Client: One tryptophan stands out on the surface we want to cover: it is the only one in the target, a THUMP domain-containing protein, and it sits among helices and loops rich in greasy side chains. The binder is a 66-residue minibinder made of four helices.
Target sequence: MILIRNFNLLVSTSIYNERNASAELWFTLLMCGDAYPIILNTQYPGLINVLTNLNAKNVISQIKTILEENPRFYNFILKILPIDYTCETDTKIISSVIQQHYQEFINDGDSFKITLKRRQNENIERNNFIEIVSKHIENNVNLENPDKVIRIEVLGNICGISFLNKDEIITKKN
Starting binder: MDVFEAYKGGIKLTMKEFKKLLKKKLKDLKKAVIEEGFPESILELLDFIEENEDFIYSLFVKLQKR

Here is the predicted structure of the unmutated complex.
């Protein structure tokens, strides 16, 4: 049996709407050209893991085009986040993944910000985590107007890591 | 022709036509899930979609609007 421990999209909805949001997402990915997306609830209410064979940021771009023409296309999906890497939830492992890959996304002269979102994990202290992860990144930090965001989504013992430009998270607006 | 091809070709489908194409797609997907041994939760989602084809059709119609 396949255990989904790898995902490249993370999708949120309100509690009790996970099936409806999953159906919206399934149809979205089918129309983007993925006939076999893996869409599974997490153990956390309102949160859905997705593994698509499509490039996740290209999917985000296609969804943005849909939403430009149909702002109320989604009834249930509240947020769609692309995920670049998954790993075990351990500050040293997460820091190593970021150190190995951040220059692929963050250019010289870019400023950055680290965003940590945690679900049910008491072993990661926010300030210590951010200090450890940011220590080896040569770029300047800008908390108010970063050029790039490094986002960590902790889902218990597994986490997702995203290197984001502006506008690469789909969020339901007004 | 499947639902994706109809969308790309700008082909408008009645709900009955859409349901026929969607049911065929779901049958093929369920077979693949069973044969490949994918988690049962995937089958549960496909069953939910099949039970809610009107909702899926409403999304297809939204994609056809300008």
How far can we trust what follows?

Consultant: Structures and outcomes alike are computed, not measured: a model predicts each complex and judges its binding. The tryptophan is the target's Trp26. In the starting model, the binder's Leu22, Leu26 and Leu29 on helix 2, and Leu46 and Ile49 on helix 3, all rest against it. That design is our first reference.

Client: Start on helix 4, with Phe55→Val plus Lys62→Met. Phe55 lies against the target's Glu24 and Phe76. Lys62 covers the target's Phe73, and its side chain hydrogen-bonds to the backbone of Arg72 and Phe73.

Consultant: The pair is predicted to be tolerated, with no real change, so the reference stays. Val55 has no lasting contact. Met62 still covers Phe73, and its own backbone bonds to the target's Asn70. Methionine's greasy chain probably makes up for the lost lysine bonds.

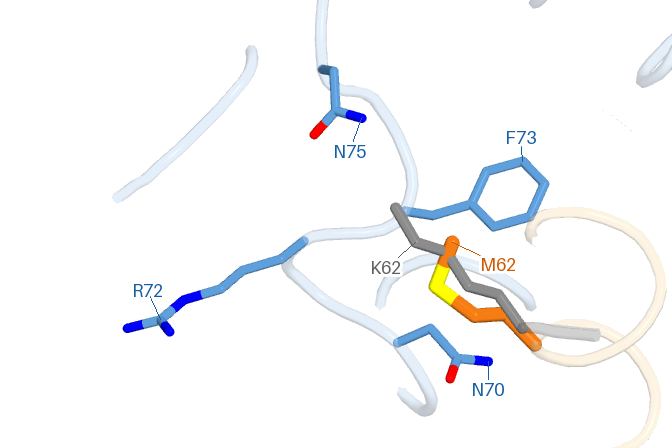
Lys62→Met beside the target's Asn70, Arg72, Phe73 and Asn75, with the old side chain gray, the new one orange and the target blue. In every panel, a dashed line is a polar contact in that particular model; the description keeps to bonds found in a majority of the models.

Client: Next, Phe48→Tyr plus Leu63→Ala. Phe48, on helix 3, touches the target's Arg19, Asn20 and Ala23. Leu63, on helix 4, fills a space between Phe27, Met31, Ile66 and Phe73 of the target.

Consultant: This variant is predicted to be badly damaging, and the reference stays. The binder settles differently: Tyr48 now meets the target's Asn70 and Phe73, while Ala63 only grazes Cys32 and Gln62. Lost greasy bulk at 63 may contribute, but the two mutations can't be separated here.

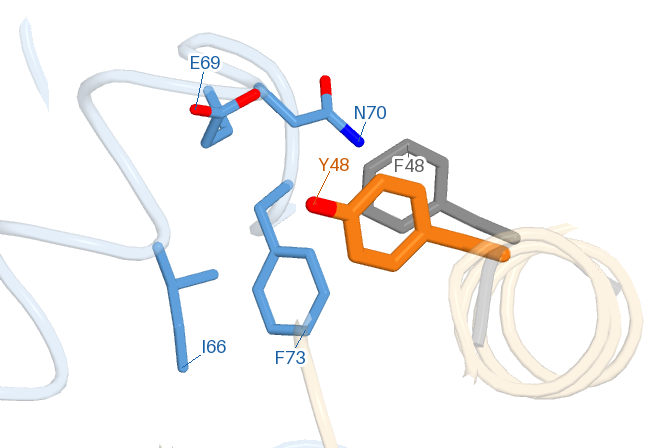
Phe48→Tyr near the target's Ile66, Glu69, Asn70 and Phe73, with the old binder laid onto the new pose.

Client: And Phe48→Leu plus Phe55→Trp? The old residues are the same two phenylalanines, one over Arg19, Asn20 and Ala23, the other against Glu24 and Phe76.

Consultant: Predicted affinity falls sharply, so the reference stays. Leu48 keeps only the target's Arg19. Trp55 reaches Asn20, Ala23, Glu24 and Phe76, yet Lys62 loses both its backbone bonds. Leucine is smaller than phenylalanine and has no ring, which may leave that patch poorly covered; the wider reach of Trp55 doesn't rescue the variant.

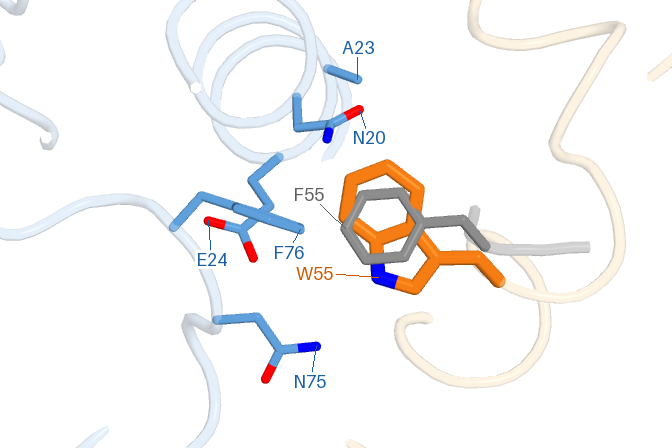
Phe55→Trp with the target's Asn20, Ala23, Glu24, Asn75 and Phe76.

Client: Now two charged residues: Lys8→Asp on helix 1 plus Glu44→Met on helix 3. Lys8 brushes the target's Met31, and Glu44 has no steady partner.

Consultant: The modelled interaction is essentially unchanged, and the reference stays. Neither Asp8 nor Met44 finds a lasting contact. The likely reason is simple: the original side chains contributed little, so little was lost.

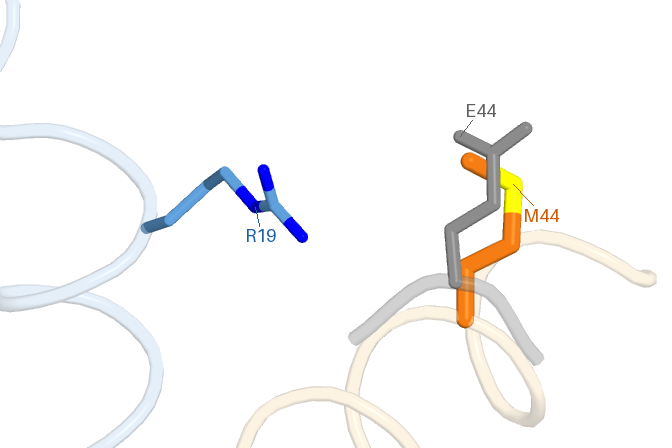
Glu44→Met and the target's Arg19.

Client: Back to the tryptophan. Consider Leu22→Trp plus Leu26→Met, both on helix 2, where both leucines lie against the target's Trp26.

Consultant: The modelled interaction gets much weaker, and the reference stays. Trp22 actually touches more, namely Trp26, Phe27 and Leu30 of the target, whereas Met26 hardly meets Trp26. The contacts don't account for so large a loss; the bulk of Trp22 may strain the fit, but that is a guess.

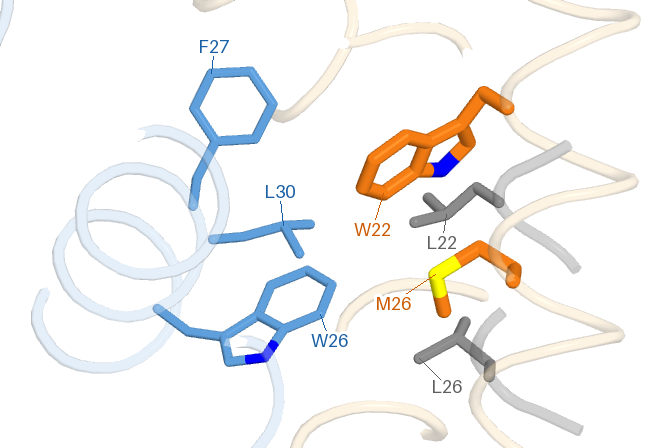
Leu22→Trp and Leu26→Met around the target's Trp26, Phe27 and Leu30.

Client: What about Ile42→Tyr plus Leu63→Ala? Ile42, on helix 3, rests on the target's Ile38, and Leu63 is in the greasy spot described earlier.

Consultant: This one is predicted to be advantageous, and both mutations carry into a new reference. Tyr42 hydrogen-bonds to Trp26 and to the backbone of Pro37, and lies against both residues. Ala63 still meets Met31 and Phe73. Tyrosine offers a ring and a polar group where isoleucine has only grease, which plausibly helps. Still, the gain belongs to the pair. It also shows that Ala63 can sit in a good design.

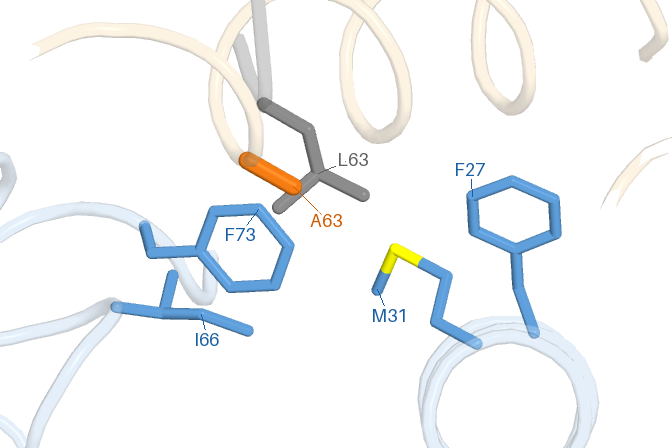
Leu63→Ala among the target's Phe27, Met31, Ile66 and Phe73.

Client: On that new reference, try Phe38→Ile plus Arg66→Leu, both in loops. Phe38 covers the target's Ile38; Arg66 just reaches Glu69.

Consultant: Predicted affinity holds level, so the reference stays. Ile38 of the binder turns to the target's Tyr36 instead, and Leu66 touches nothing steadily. One greasy side chain replacing another at 38 probably keeps enough cover.

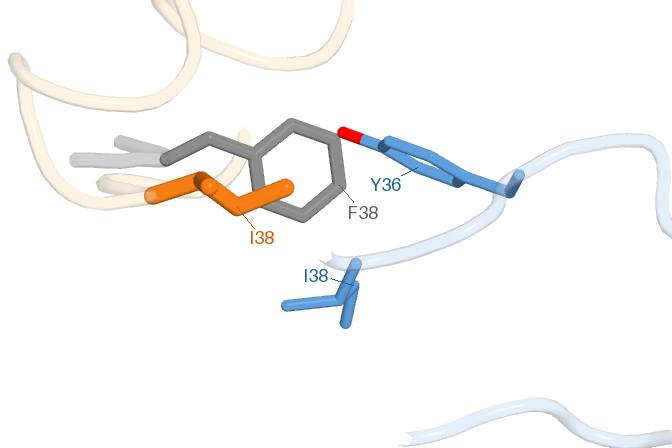
Phe38→Ile with the target's Tyr36 and Ile38.

Client: Helix 4 again: Phe55→Val plus Leu59→Met. Phe55 is still on Glu24 and Phe76, and Leu59 covers Glu24, Phe27 and Phe73.

Consultant: No meaningful shift is predicted, and the reference stays. Val55 loses its contacts, as it did before, while Met59 keeps all three of leucine's. Methionine is similarly greasy, so the swap at 59 is probably a mild one.

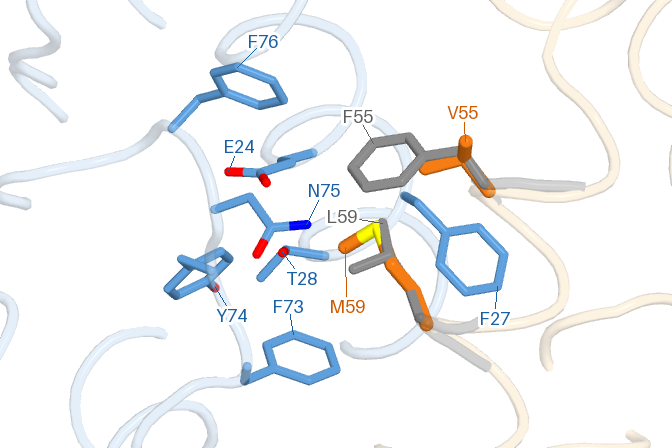
Leu59→Met and Phe55→Val with the target's Glu24, Phe27, Thr28, Phe73, Tyr74, Asn75 and Phe76.

Client: Keep Leu59→Met, but join it to Phe4→His on helix 1. Phe4 lies on the target's Met31, Cys32 and Gly33.

Consultant: The modelled interaction gets stronger, and both mutations enter the reference. The side chain of His4 hydrogen-bonds to the backbone of Met31 and Gly33, and Met59 again keeps its contacts. A polar ring can answer exposed backbone in a way phenylalanine can't, so His4 is the likelier source, though this variant alone doesn't prove it.

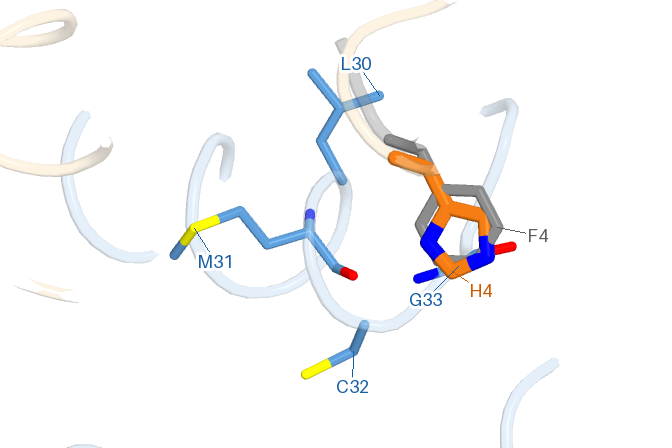
Phe4→His beside the target's Leu30, Met31, Cys32 and Gly33.

Client: Next, helix 2, with Leu29→Ala plus Ala32→Asn. Leu29 touches the target's Trp26 and Tyr36; Ala32 touches Tyr36.

Consultant: It is predicted to be severely damaging, and the reference stays. The model no longer places the binder with confidence, so there are no new contacts to read. Removing leucine's bulk beside two aromatic residues is a plausible cause, but Asn32 is present too.

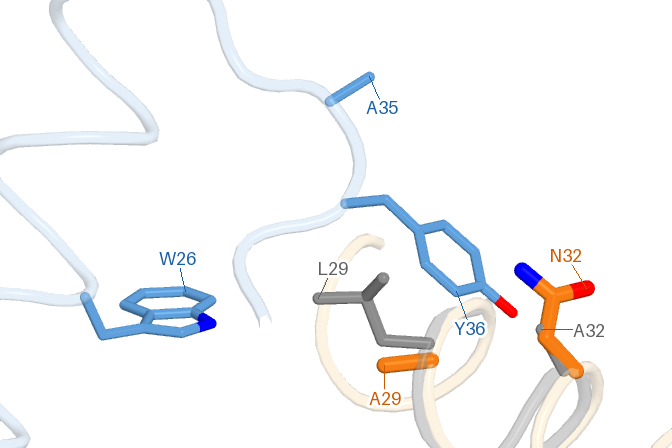
Leu29→Ala and Ala32→Asn near the target's Trp26, Ala35 and Tyr36, laid onto the earlier design's pose.

Client: Then Ala32→Asn with Lys65→Met instead. Ala32 is on Tyr36, and Lys65, in the loop after helix 4, lies along the target's Glu69.

Consultant: Predicted affinity drops heavily, and the reference stays. Again the placement is too uncertain to compare contacts. Lys65 could have been drawn to Glu69 by opposite charge, which methionine lacks, but that alone is a thin explanation.

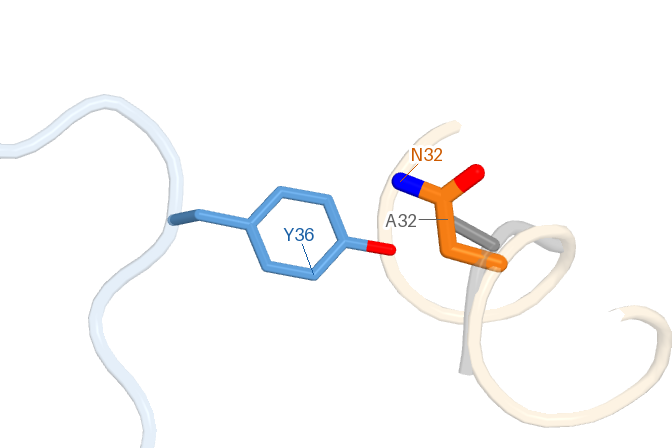
Ala32→Asn by the target's Tyr36, laid onto the earlier design's pose.

Client: Does Lys65→Met behave differently beside Lys62→Met? Lys62 now covers the target's Asn70 and Phe73, and Lys65 still lies along Glu69.

Consultant: This variant is predicted to be tolerated, about level with the reference, which stays. Met62 keeps Phe73 and bonds to Asn70 through its backbone; Met65 only skims Glu69 and Asn70. So losing the lysine at 65 isn't ruinous in itself, probably because its contact lies at the edge.

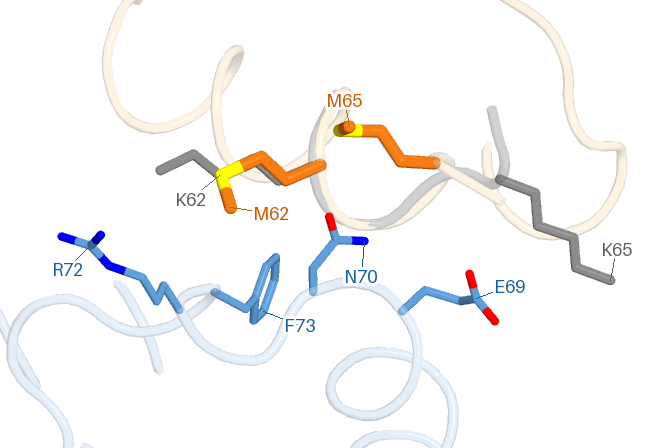
Lys62→Met and Lys65→Met near the target's Glu69, Asn70, Arg72 and Phe73.

Client: And Ala32→Asn beside Glu36→Lys, also on helix 2? Ala32 touches Tyr36 as before, and Glu36 touches nothing steadily.

Consultant: The modelled interaction barely moves, and the reference stays. Asn32 hydrogen-bonds to the target's Tyr36 and stays against it, while Lys36 grazes the same residue. Asparagine's polar group can evidently be accommodated there, so Asn32 isn't damaging in every setting. Why it fails beside Met65 remains unexplained.

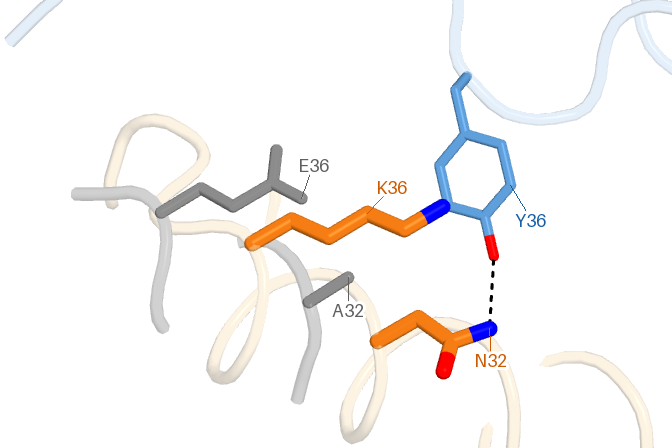
Ala32→Asn and Glu36→Lys around the target's Tyr36.

Client: Now reverse one step: Met59→Leu, plus Lys62→Ile. Met59 covers Glu24, Phe27 and Phe73; Lys62 covers Asn70 and Phe73.

Consultant: Predicted affinity is about the same, so the reference keeps Met59 and Lys62. Leu59 has the same three contacts, and Ile62 covers both old partners, with a backbone bond to Asn70. Similar greasy character likely explains the even result, and it adds to the hint that Met59 wasn't the main source of the earlier gain.

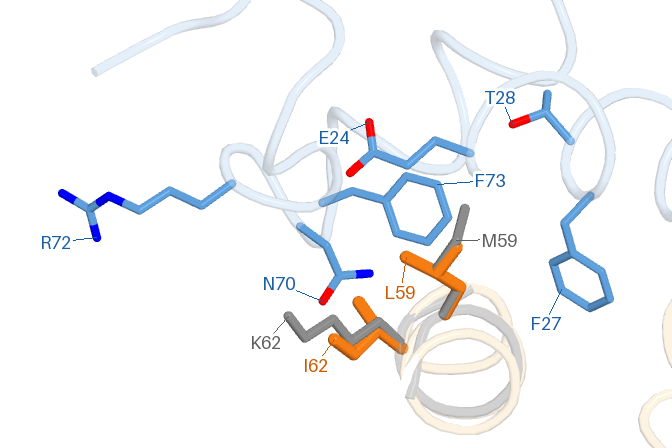
Met59→Leu and Lys62→Ile near the target's Glu24, Phe27, Thr28, Asn70, Arg72 and Phe73.

Client: Try Leu29→Ala again, now with Phe38→Leu. Leu29 touches Trp26 and Tyr36, and Phe38 covers the target's Ile38.

Consultant: The variant is predicted to be strongly damaging, and the reference stays. The binder shifts, and neither Ala29 nor Leu38 holds a steady contact. Alanine is probably too short to cover the aromatic pair; both variants carrying it do very badly, though never with it alone.

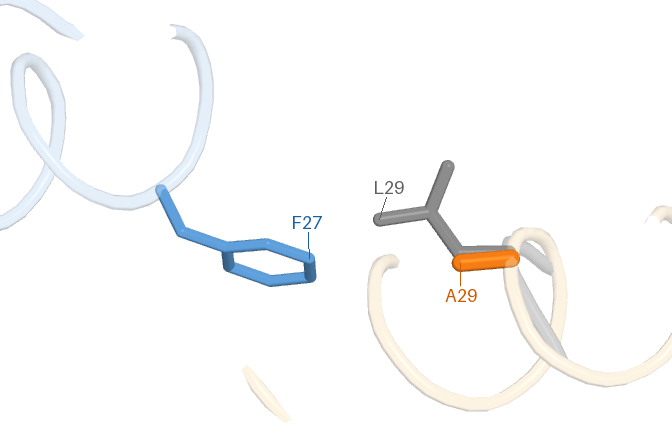
Leu29→Ala near the target's Phe27, with the old binder laid onto the new pose.

Client: Last, His4→Ser plus Leu46→Trp. His4 bonds to the backbone of Met31 and Gly33, and Leu46, on helix 3, rests on Trp26.

Consultant: The modelled interaction gets plainly weaker, and the reference stays. Ser4 bonds to the backbone of Leu30 instead, and Trp46 still meets Trp26. Serine is smaller and has no ring, so it may fill the spot less well, but Trp46 could share the blame.

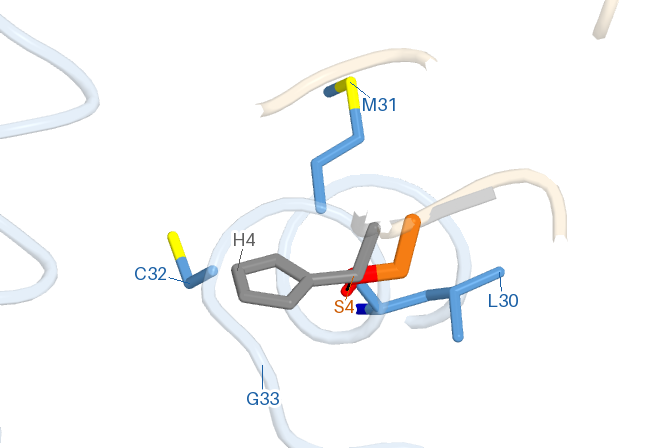
His4→Ser beside the target's Leu30, Met31, Cys32 and Gly33.

Client: Which design stands at the end?

Consultant: The one with Ile42→Tyr, Leu63→Ala, Phe4→His and Leu59→Met, predicted to bind better than the start. Whether it really binds is unknown.
Final binder: MDVHEAYKGGIKLTMKEFKKLLKKKLKDLKKAVIEEGFPESYLELLDFIEENEDFIYSMFVKAQKR

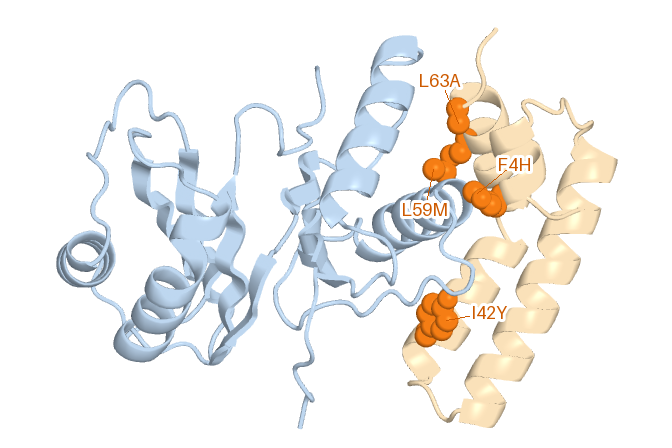
The whole final complex, target pale blue and binder pale orange, with the side chains that differ from the start as orange spheres.

Client: So what does this target want from a binder?

Consultant: The predictions favor a greasy cover over the target's Trp26, built by Leu22, Leu26, Leu29, Leu46 and Ile49. Leu29 looks most worth keeping at full size, and tryptophan at 22 or 46 has only appeared in weaker variants, always with a partner mutation. At 42, they favor a tyrosine that combines ring contact with hydrogen bonds to Trp26 and Pro37. At 4, histidine facing the backbone of Met31 and Gly33 looks best, with serine a doubtful substitute.

Phe48 is best left alone over Arg19, Asn20 and Ala23, since both replacements sit in badly weakened variants. Position 59 wants a greasy chain, leucine or methionine, against Phe27 and Phe73. Position 62 accepts lysine, methionine or isoleucine, and 55 accepts valine. Position 63 can be alanine alongside Tyr42, but its failure beside Tyr48 urges caution. Asn32 is similarly dependent on its partners. Above all, avoid shrinking side chains that cover the target's aromatic residues, and don't assume that more contacts mean a stronger predicted interaction.